# Designing a nanobody against a putative pterin-4-alpha-carbinolamine dehydratase

The target is a putative pterin-4-alpha-carbinolamine dehydratase from Chloroflexota.

Target sequence: MDELLSYTQVSHALTSLEGWMFEDEKSIFRRFVFATHIDALGFVVRVAATAEVLDHHPEIQWVFNRVDVILTTHDAGGVTPKDLALAAKINALET

Starting nanobody: QVQLVESGGGLVQPGGSLRLSCAASGFKFFTYIMNWYRQVPGQGLEWVTSILSPGSAKYADSVKGRFTVSRDNPKSTVSLQMNSLKPEDTGVYYCMAERPRYEEDKHWGQGTQVTVSS

Folding the sequences together gives this model.
Amino acid sequence: MDELLSYTQVSHALTSLEGWMFEDEKSIFRRFVFATHIDALGFVVRVAATAEVLDHHPEIQWVFNRVDVILTTHDAGGVTPKDLALAAKINALET
Amino acid sequence: QVQLVESGGGLVQPGGSLRLSCAASGFKFFTYIMNWYRQVPGQGLEWVTSILSPGSAKYADSVKGRFTVSRDNPKSTVSLQMNSLKPEDTGVYYCMAERPRYEEDKHWGQGTQVTVSS
């Protein structure tokens, strides 16, 4: 049980999740910027595929070469370990 | 009401050190990127450093290795430790808060004067 993480737990986890920061009290996000629109498209597709495998889906906001990925667990009302796990997997795609 | 107040400026000799502080209020500090900019005499506004809410920082090439930015989210403060100061570092230093996804949410302090001179 207790899937919802505290501010302190999330804050600690963010120190090892490069580029991720609080969007608000209930969500985290990272902005990814690519050289081209098509590189951003490729990244979006890979994020969607990763989310499907984990059965946990982000909010994706894509403008030209910029992709904002926002993570929260709506049923829990905030950030859970699922959000942190997905954030880590998404960072691994950038390599 | 949003407020950013810089402090810690002053006169220092070349090679000296200063620590600037910026106290923030009126907004959710932990959701903002904090920045230091400086106005150098005879030049425009120059970006110095940025720090994300978890503490990851980036620096202008001209200050790398000499300046260290840090933040204390519970206290809503950001600090800039300036070591090995040069006359070229003279200027008015401004604290600026911004949220990446909300370009209209940029807030500036009034600045603090740093003078590096013999």

All structures and binding effects described here are computed, not measured.

## CDR1 and CDR2

The first design makes T31S in the binder's CDR1 (numbering is sequential along each chain), where threonine only grazes target residues M21 through D24. With this substitution, binding would probably be compromised relative to the reference, meaning the best design so far. Serine makes the same faint contacts, so these do not explain the loss. The starting nanobody remains the reference.

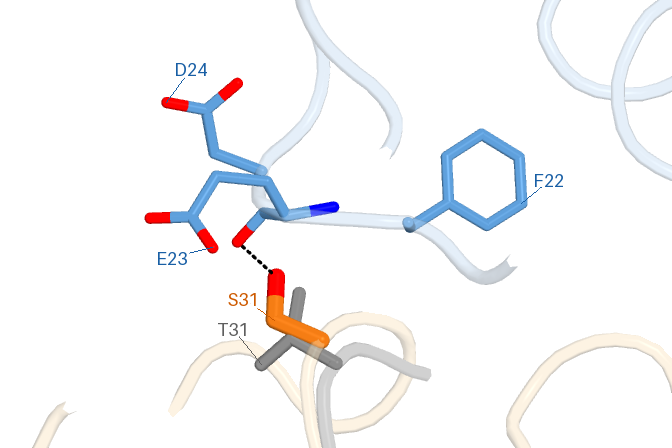
T31S beside target F22, E23 and D24, with the old side chain gray, the new one orange and target residues blue. Dashes in these pictures mark polar contacts in a single prediction; a bond that most other predictions lack is treated as absent in the text.

S56F replaces a CDR2 serine that has no lasting contact with the target. The computed verdict is that it stabilizes binding. The ring lies against target T15, L17 and E18, where a helix gives way to a loop, and probably buries surface that serine cannot reach. This design becomes the reference.

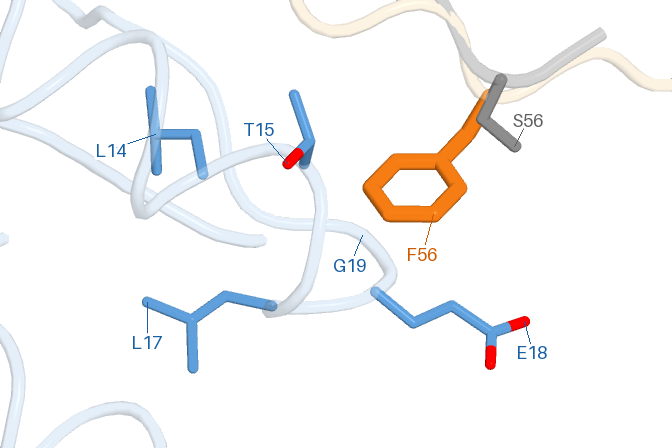
S56F beside target T15, L17 and E18.

## CDR3 and the target's strands

R99Y changes a CDR3 arginine that hydrogen-bonds to the backbone of target E23. In this binder, it is predicted to reduce binding. Tyrosine keeps the bond, and binder P100 gains contact with target M21. However, binder R101 loses its packing against target D68, and binder Y102 its hydrogen bond to target E23, so the cost may fall on the neighbors. The reference keeps R99.

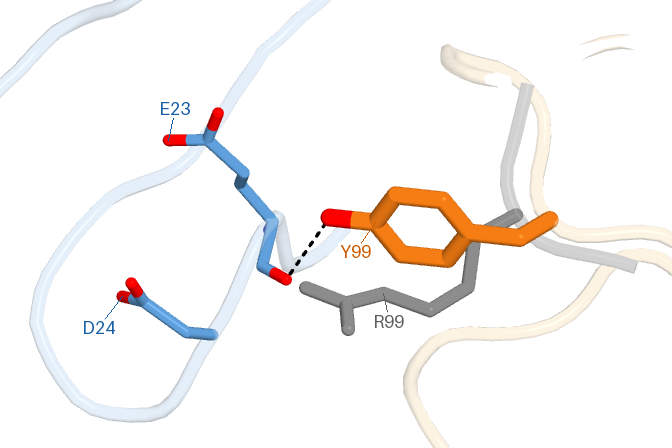
R99Y beside target E23 and D24.

R101W replaces a CDR3 arginine that forms salt bridges with target E23, E59 and D68, hydrogen-bonds to Q61 and rests against F29, D68 and I70. Relative to the reference, it is expected to strongly disfavor complex formation. Tryptophan contacts target M21, E23 and F29 and hydrogen-bonds to E23, but the salt bridges vanish, as does binder R99's hydrogen bond. This acidic patch probably needs a positive charge, and R101 stays.

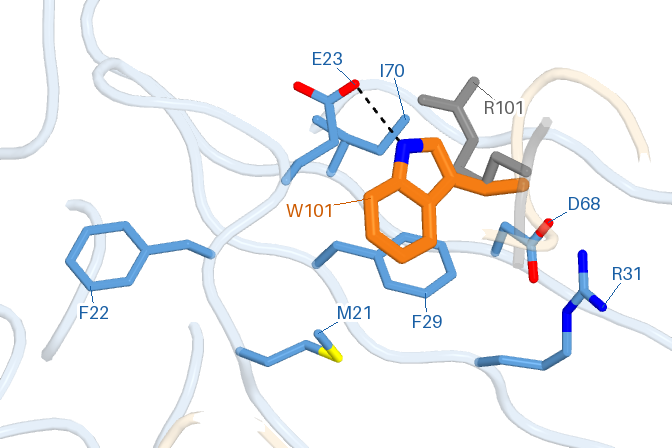
R101W among target M21, E23, F29, D68 and I70.

## Across the three loops

The next design combines I33V in CDR1, P54G in CDR2, and R99Y and P100L in CDR3. In the reference, I33 touches target M21, P54 touches target L14 and M21, and R99 bonds to the target's E23 backbone. P100 meets target F29 and makes a backbone hydrogen bond to target R31. If all four substitutions were made, binding would probably improve.

V33, Y99 and L100 keep their predecessors' contacts, while G54 only skims target L14 and T15. Binder S53 gains a hydrogen bond to the target's F22 backbone, and binder F30 and F56 gain contact with target D24 and S16, respectively. The losses seen with R99Y alone recur. This comparison cannot credit any single substitution, and all four enter the reference.

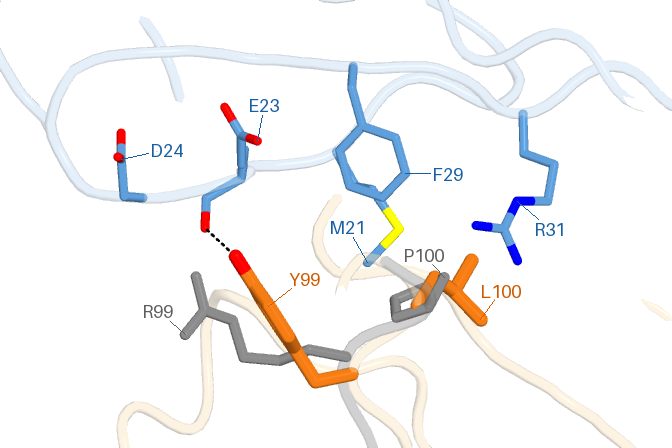
P100L and R99Y beside target M21, E23, F29 and R31.

Another design combines F30A, S53N, F56L and R101H. F30 in CDR1 lies against target Y7, F22, D24 and E25, and S53 bonds to target F22. F56 covers target T15 through E18, and R101 pairs with target E23 and D68. The set is predicted to be strongly destabilizing for binding. The variant cannot be placed reliably on the target, so its contacts are unknown. Removing two aromatic rings and the arginine plausibly takes away too much, though the blame cannot be divided. None is kept.

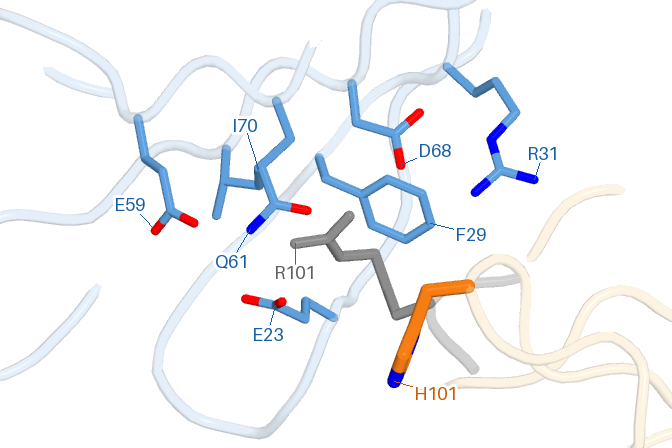
R101H, with the variant laid onto the reference's pose, near target E23, F29, Q61 and D68.

F56L alone replaces the CDR2 ring that spans target T15, S16, L17 and E18. In this binder, it reduces predicted binding. Leucine reaches only target E18, although binder L52 gains contact with target M21. The site seems to reward a broad ring more than hydrophobicity alone, and F56 stays.

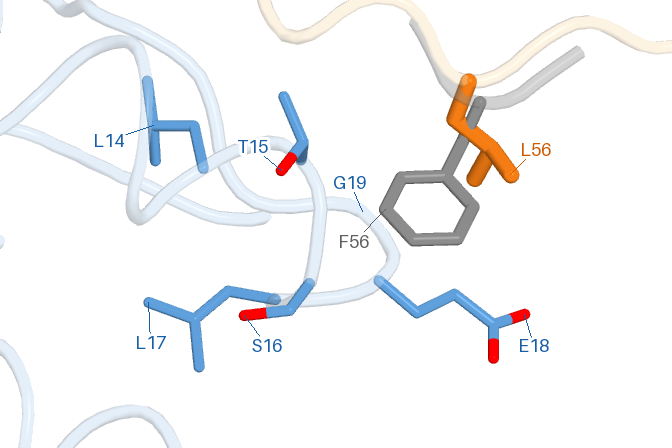
F56L beside target T15, S16, L17 and E18.

## Along CDR3

Y99K replaces the tyrosine bonded to the target's E23 backbone. Relative to the reference, it seems to disfavor the modelled complex. Lysine keeps that bond, and binder R101 and Y102 recover their lost contacts, while a salt bridge between binder E103 and target R66 disappears. These mixed changes offer no clear explanation. Y99 stays.

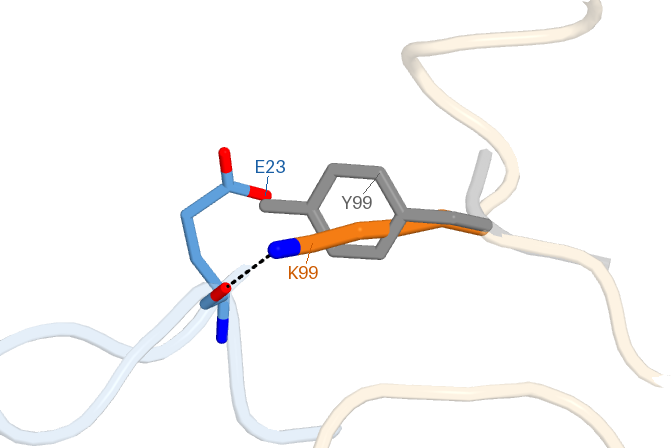
Y99K beside target E23.

L100P restores the starting proline where leucine contacts target F29 and bonds through its backbone to target R31. If it were made, binding would probably be severely compromised. Proline keeps both interactions and, along with binder L52, gains contact with target M21. However, binder V33 leaves M21, and binder R101 loses its packing against target E23. The rigid ring may seat the loop less well. L100 stays, and this reversal suggests that it contributes to the earlier combined gain.

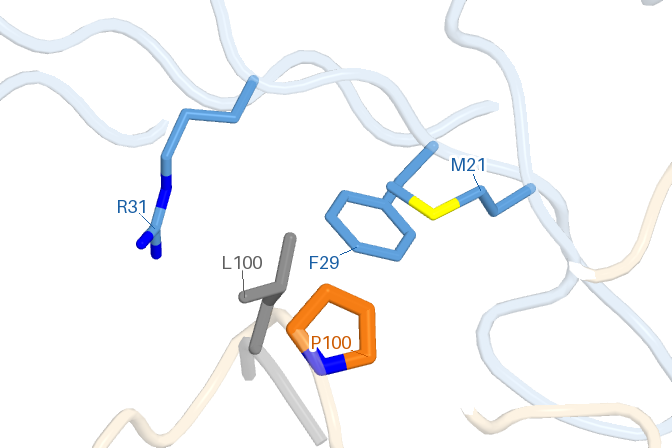
L100P beside target M21, F29 and R31.

Y102R changes a CDR3 tyrosine that has no persistent target contact in the reference. The computed verdict is stabilizing for binding. Arginine finds no steady partner either, and binder E103 loses its salt bridge to target R66, so the contacts do not explain the gain. Longer-range attraction to the acidic target is one possibility. R102 joins the reference.

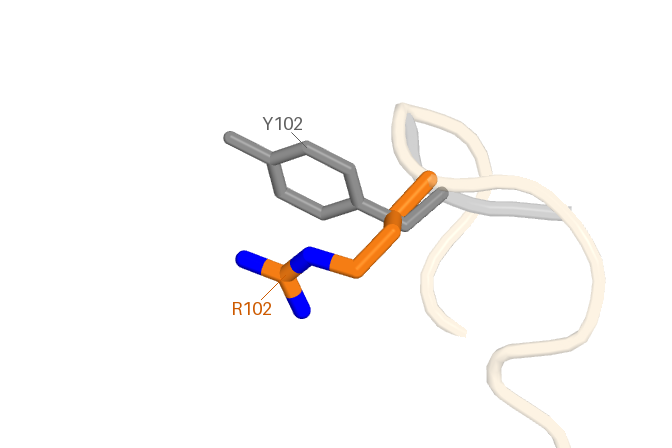
Y102R, with no target residue close enough to be drawn.

## Around the target's helix and neighboring strand

G54W replaces the CDR2 glycine that lightly brushes target L14 and T15. In this binder, it is predicted to reduce binding sharply. Tryptophan contacts target Y7, S11, L14, T15 and F22, while binder S53 loses its hydrogen bond. More contact need not mean a better fit: the bulky ring may displace the loop or restrict its backbone. G54 stays.

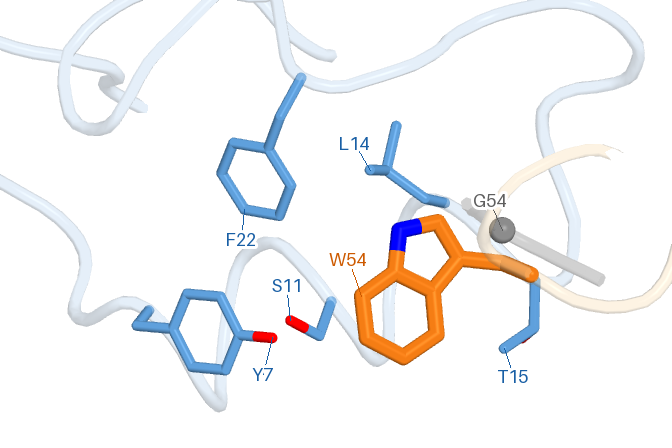
G54W among target Y7, S11, L14, T15 and F22.

S53L replaces the adjacent serine, which hydrogen-bonds to the target's F22 backbone. Relative to the reference, it is expected to leave complex formation about unchanged. Leucine trades the bond for packing against F22, and binder K28 loses its packing against target E25. Gains and losses may cancel, so the hydrogen bond appears replaceable. The reference keeps S53.

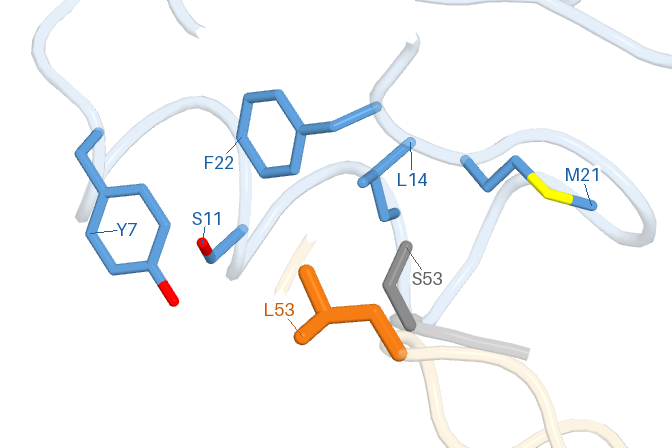
S53L beside target L14, M21 and F22.

Y99E puts an acid in place of the CDR3 tyrosine bonded to the target's E23 backbone. With this substitution, binding would probably be greatly compromised. Glutamate holds no stable contact, binder L100 loses target F29, and binder F56 loses target T15, although framework residue N73 gains a hydrogen bond to target Y7. Repulsion from target E23 and D24 is a likely cause. Y99 stays.

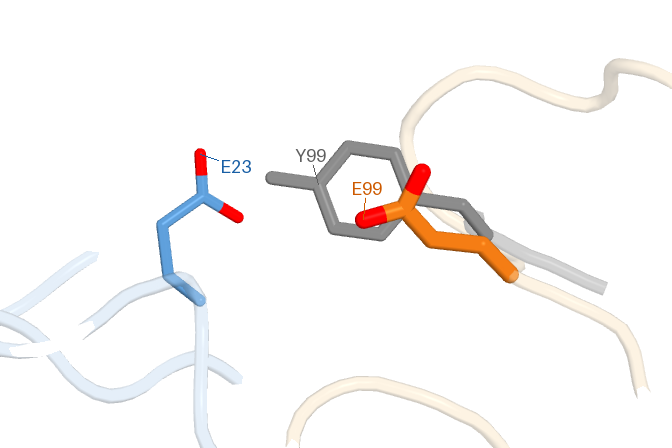
Y99E beside target E23.

S53N, now on its own, exchanges the serine bonded to target F22 for an amide. The prediction is strong destabilization of binding. Asparagine keeps the bond and touches target M21 and F22, while binder G54 and N73 gain hydrogen bonds to target S11 and Y7, respectively. Yet binder K28 and F30 both lose target E25, including K28's salt bridge. Since leucine is tolerated, size alone is an unlikely cause; the new polar contacts may draw CDR1 out of position. S53 stays.

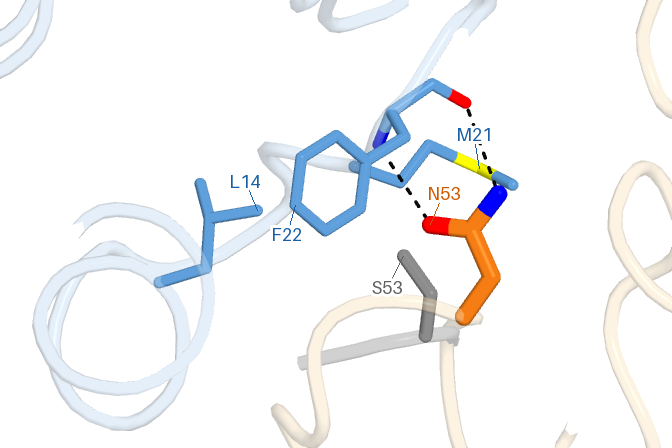
S53N beside target L14, M21 and F22.

## Position 31 and the surrounding loops

The next design combines T31V, L52I, F56S and L100P. T31 now rests against target F22, E23 and D24, and L52 in CDR2 touches target G19. F56 covers target T15 through E18, and L100 engages target F29 and R31. In this binder, the combination greatly reduces predicted binding.

V31 loses target E23, I52 adds target M21, and S56 merely grazes target E18. P100 also adds M21 but loses the bond to target R31. Elsewhere, binder F30 and V33 lose target D24 and M21, respectively. The single substitutions make positions 56 and 100 likely contributors, but the effects of T31V and L52I are not isolated. The reference is unchanged.

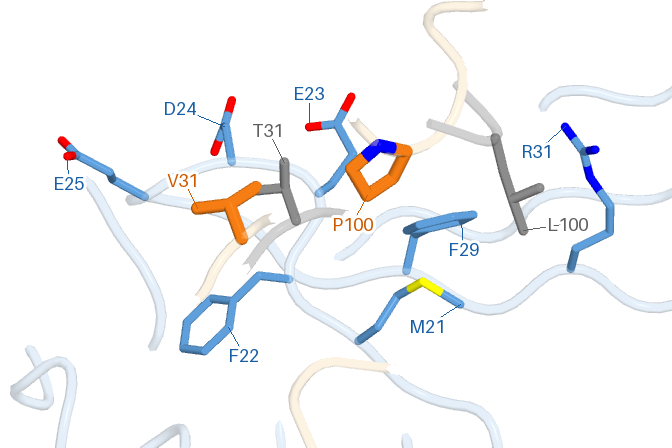
T31V and L100P beside target F22, E23, D24, F29 and R31.

T31F places an aromatic ring where threonine meets target F22, E23 and D24. Relative to the reference, it is predicted to strongly disfavor complex formation. The ring contacts target F22, D24 and E25, while binder F30 loses F22 and D24 and binder K28 loses its packing against E25. Although binder E103 regains its salt bridge, the ring seems to crowd out useful neighbors. T31 stays.

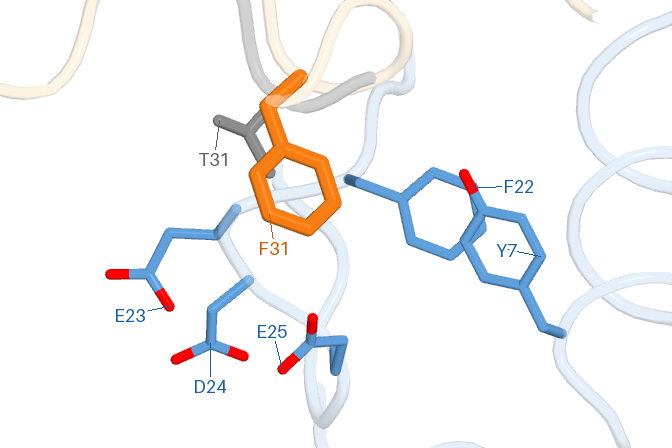
T31F beside target F22, E23, D24 and E25.

## Positions 56 and 99

F56L returns, this time with R102 present, and again replaces the ring covering target T15 through E18. If it were made, binding would probably be compromised. Leucine once more touches only target E18, which supports the idea that broad coverage matters here. F56 stays.

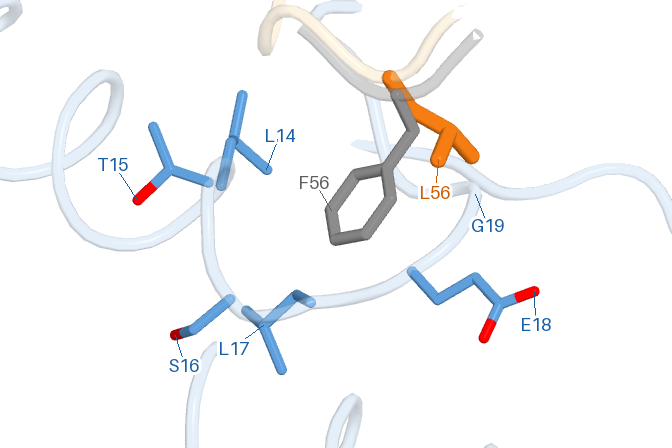
F56L near target residues L14 through G19.

Y99K is also made alongside R102, replacing the tyrosine bonded to the target's E23 backbone. The computed verdict is destabilizing for binding. Lysine keeps the bond and no other contact changes, leaving the loss unexplained. The reference already lacks the salt bridge from binder E103, so losing it cannot account for both lysine results. Y99 stays.

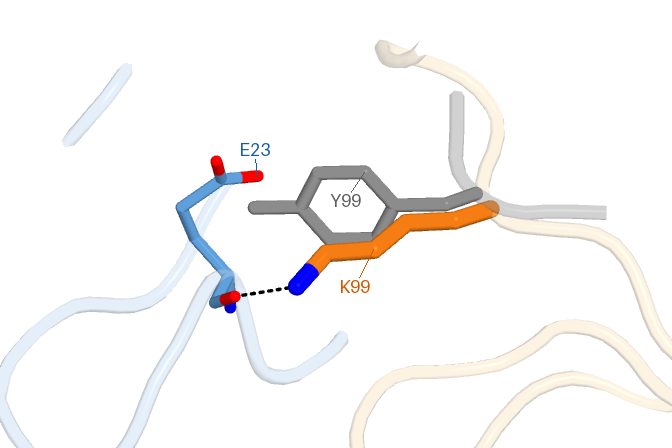
Y99K near target E23.

## The whole interface

The best design overall is the one made by Y102R, carrying I33V, P54G, S56F, R99Y, P100L and Y102R. It is predicted to bind far better than the starting nanobody, and its interface is modelled with confidence.

Final sequence: QVQLVESGGGLVQPGGSLRLSCAASGFKFFTYVMNWYRQVPGQGLEWVTSILSGGFAKYADSVKGRFTVSRDNPKSTVSLQMNSLKPEDTGVYYCMAEYLRREEDKHWGQGTQVTVSS

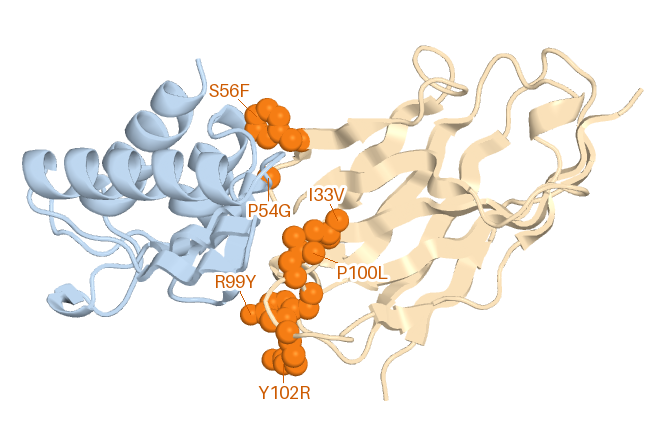
The final complex, with the target pale blue, the binder pale orange and side chains that differ from the start as orange spheres.

The predictions favor a binder that gathers around target M21 through E25 and grips the surface on either side. On one side, they favor a broad aromatic ring at binder position 56, over target T15 through E18. On the other, they favor leucine at 100 against target F29 and arginine at 101 paired with target E23 and D68. Arginine is preferred to tyrosine at 102 despite having no steady contact. At 99, tyrosine beats lysine and glutamate, though it loses to arginine in their only direct comparison.

In CDR1, the favored design keeps K28 paired with target E25, F30 against target Y7 and F22, threonine at 31 and a small hydrophobic residue at 33. Position 53 accepts serine or leucine. The predictions argue against bulky rings at binder positions 31 and 54, serine at 31, asparagine at 53, a smaller side chain at 56, an acid at 99, proline at 100 and loss of the positive charge at 101.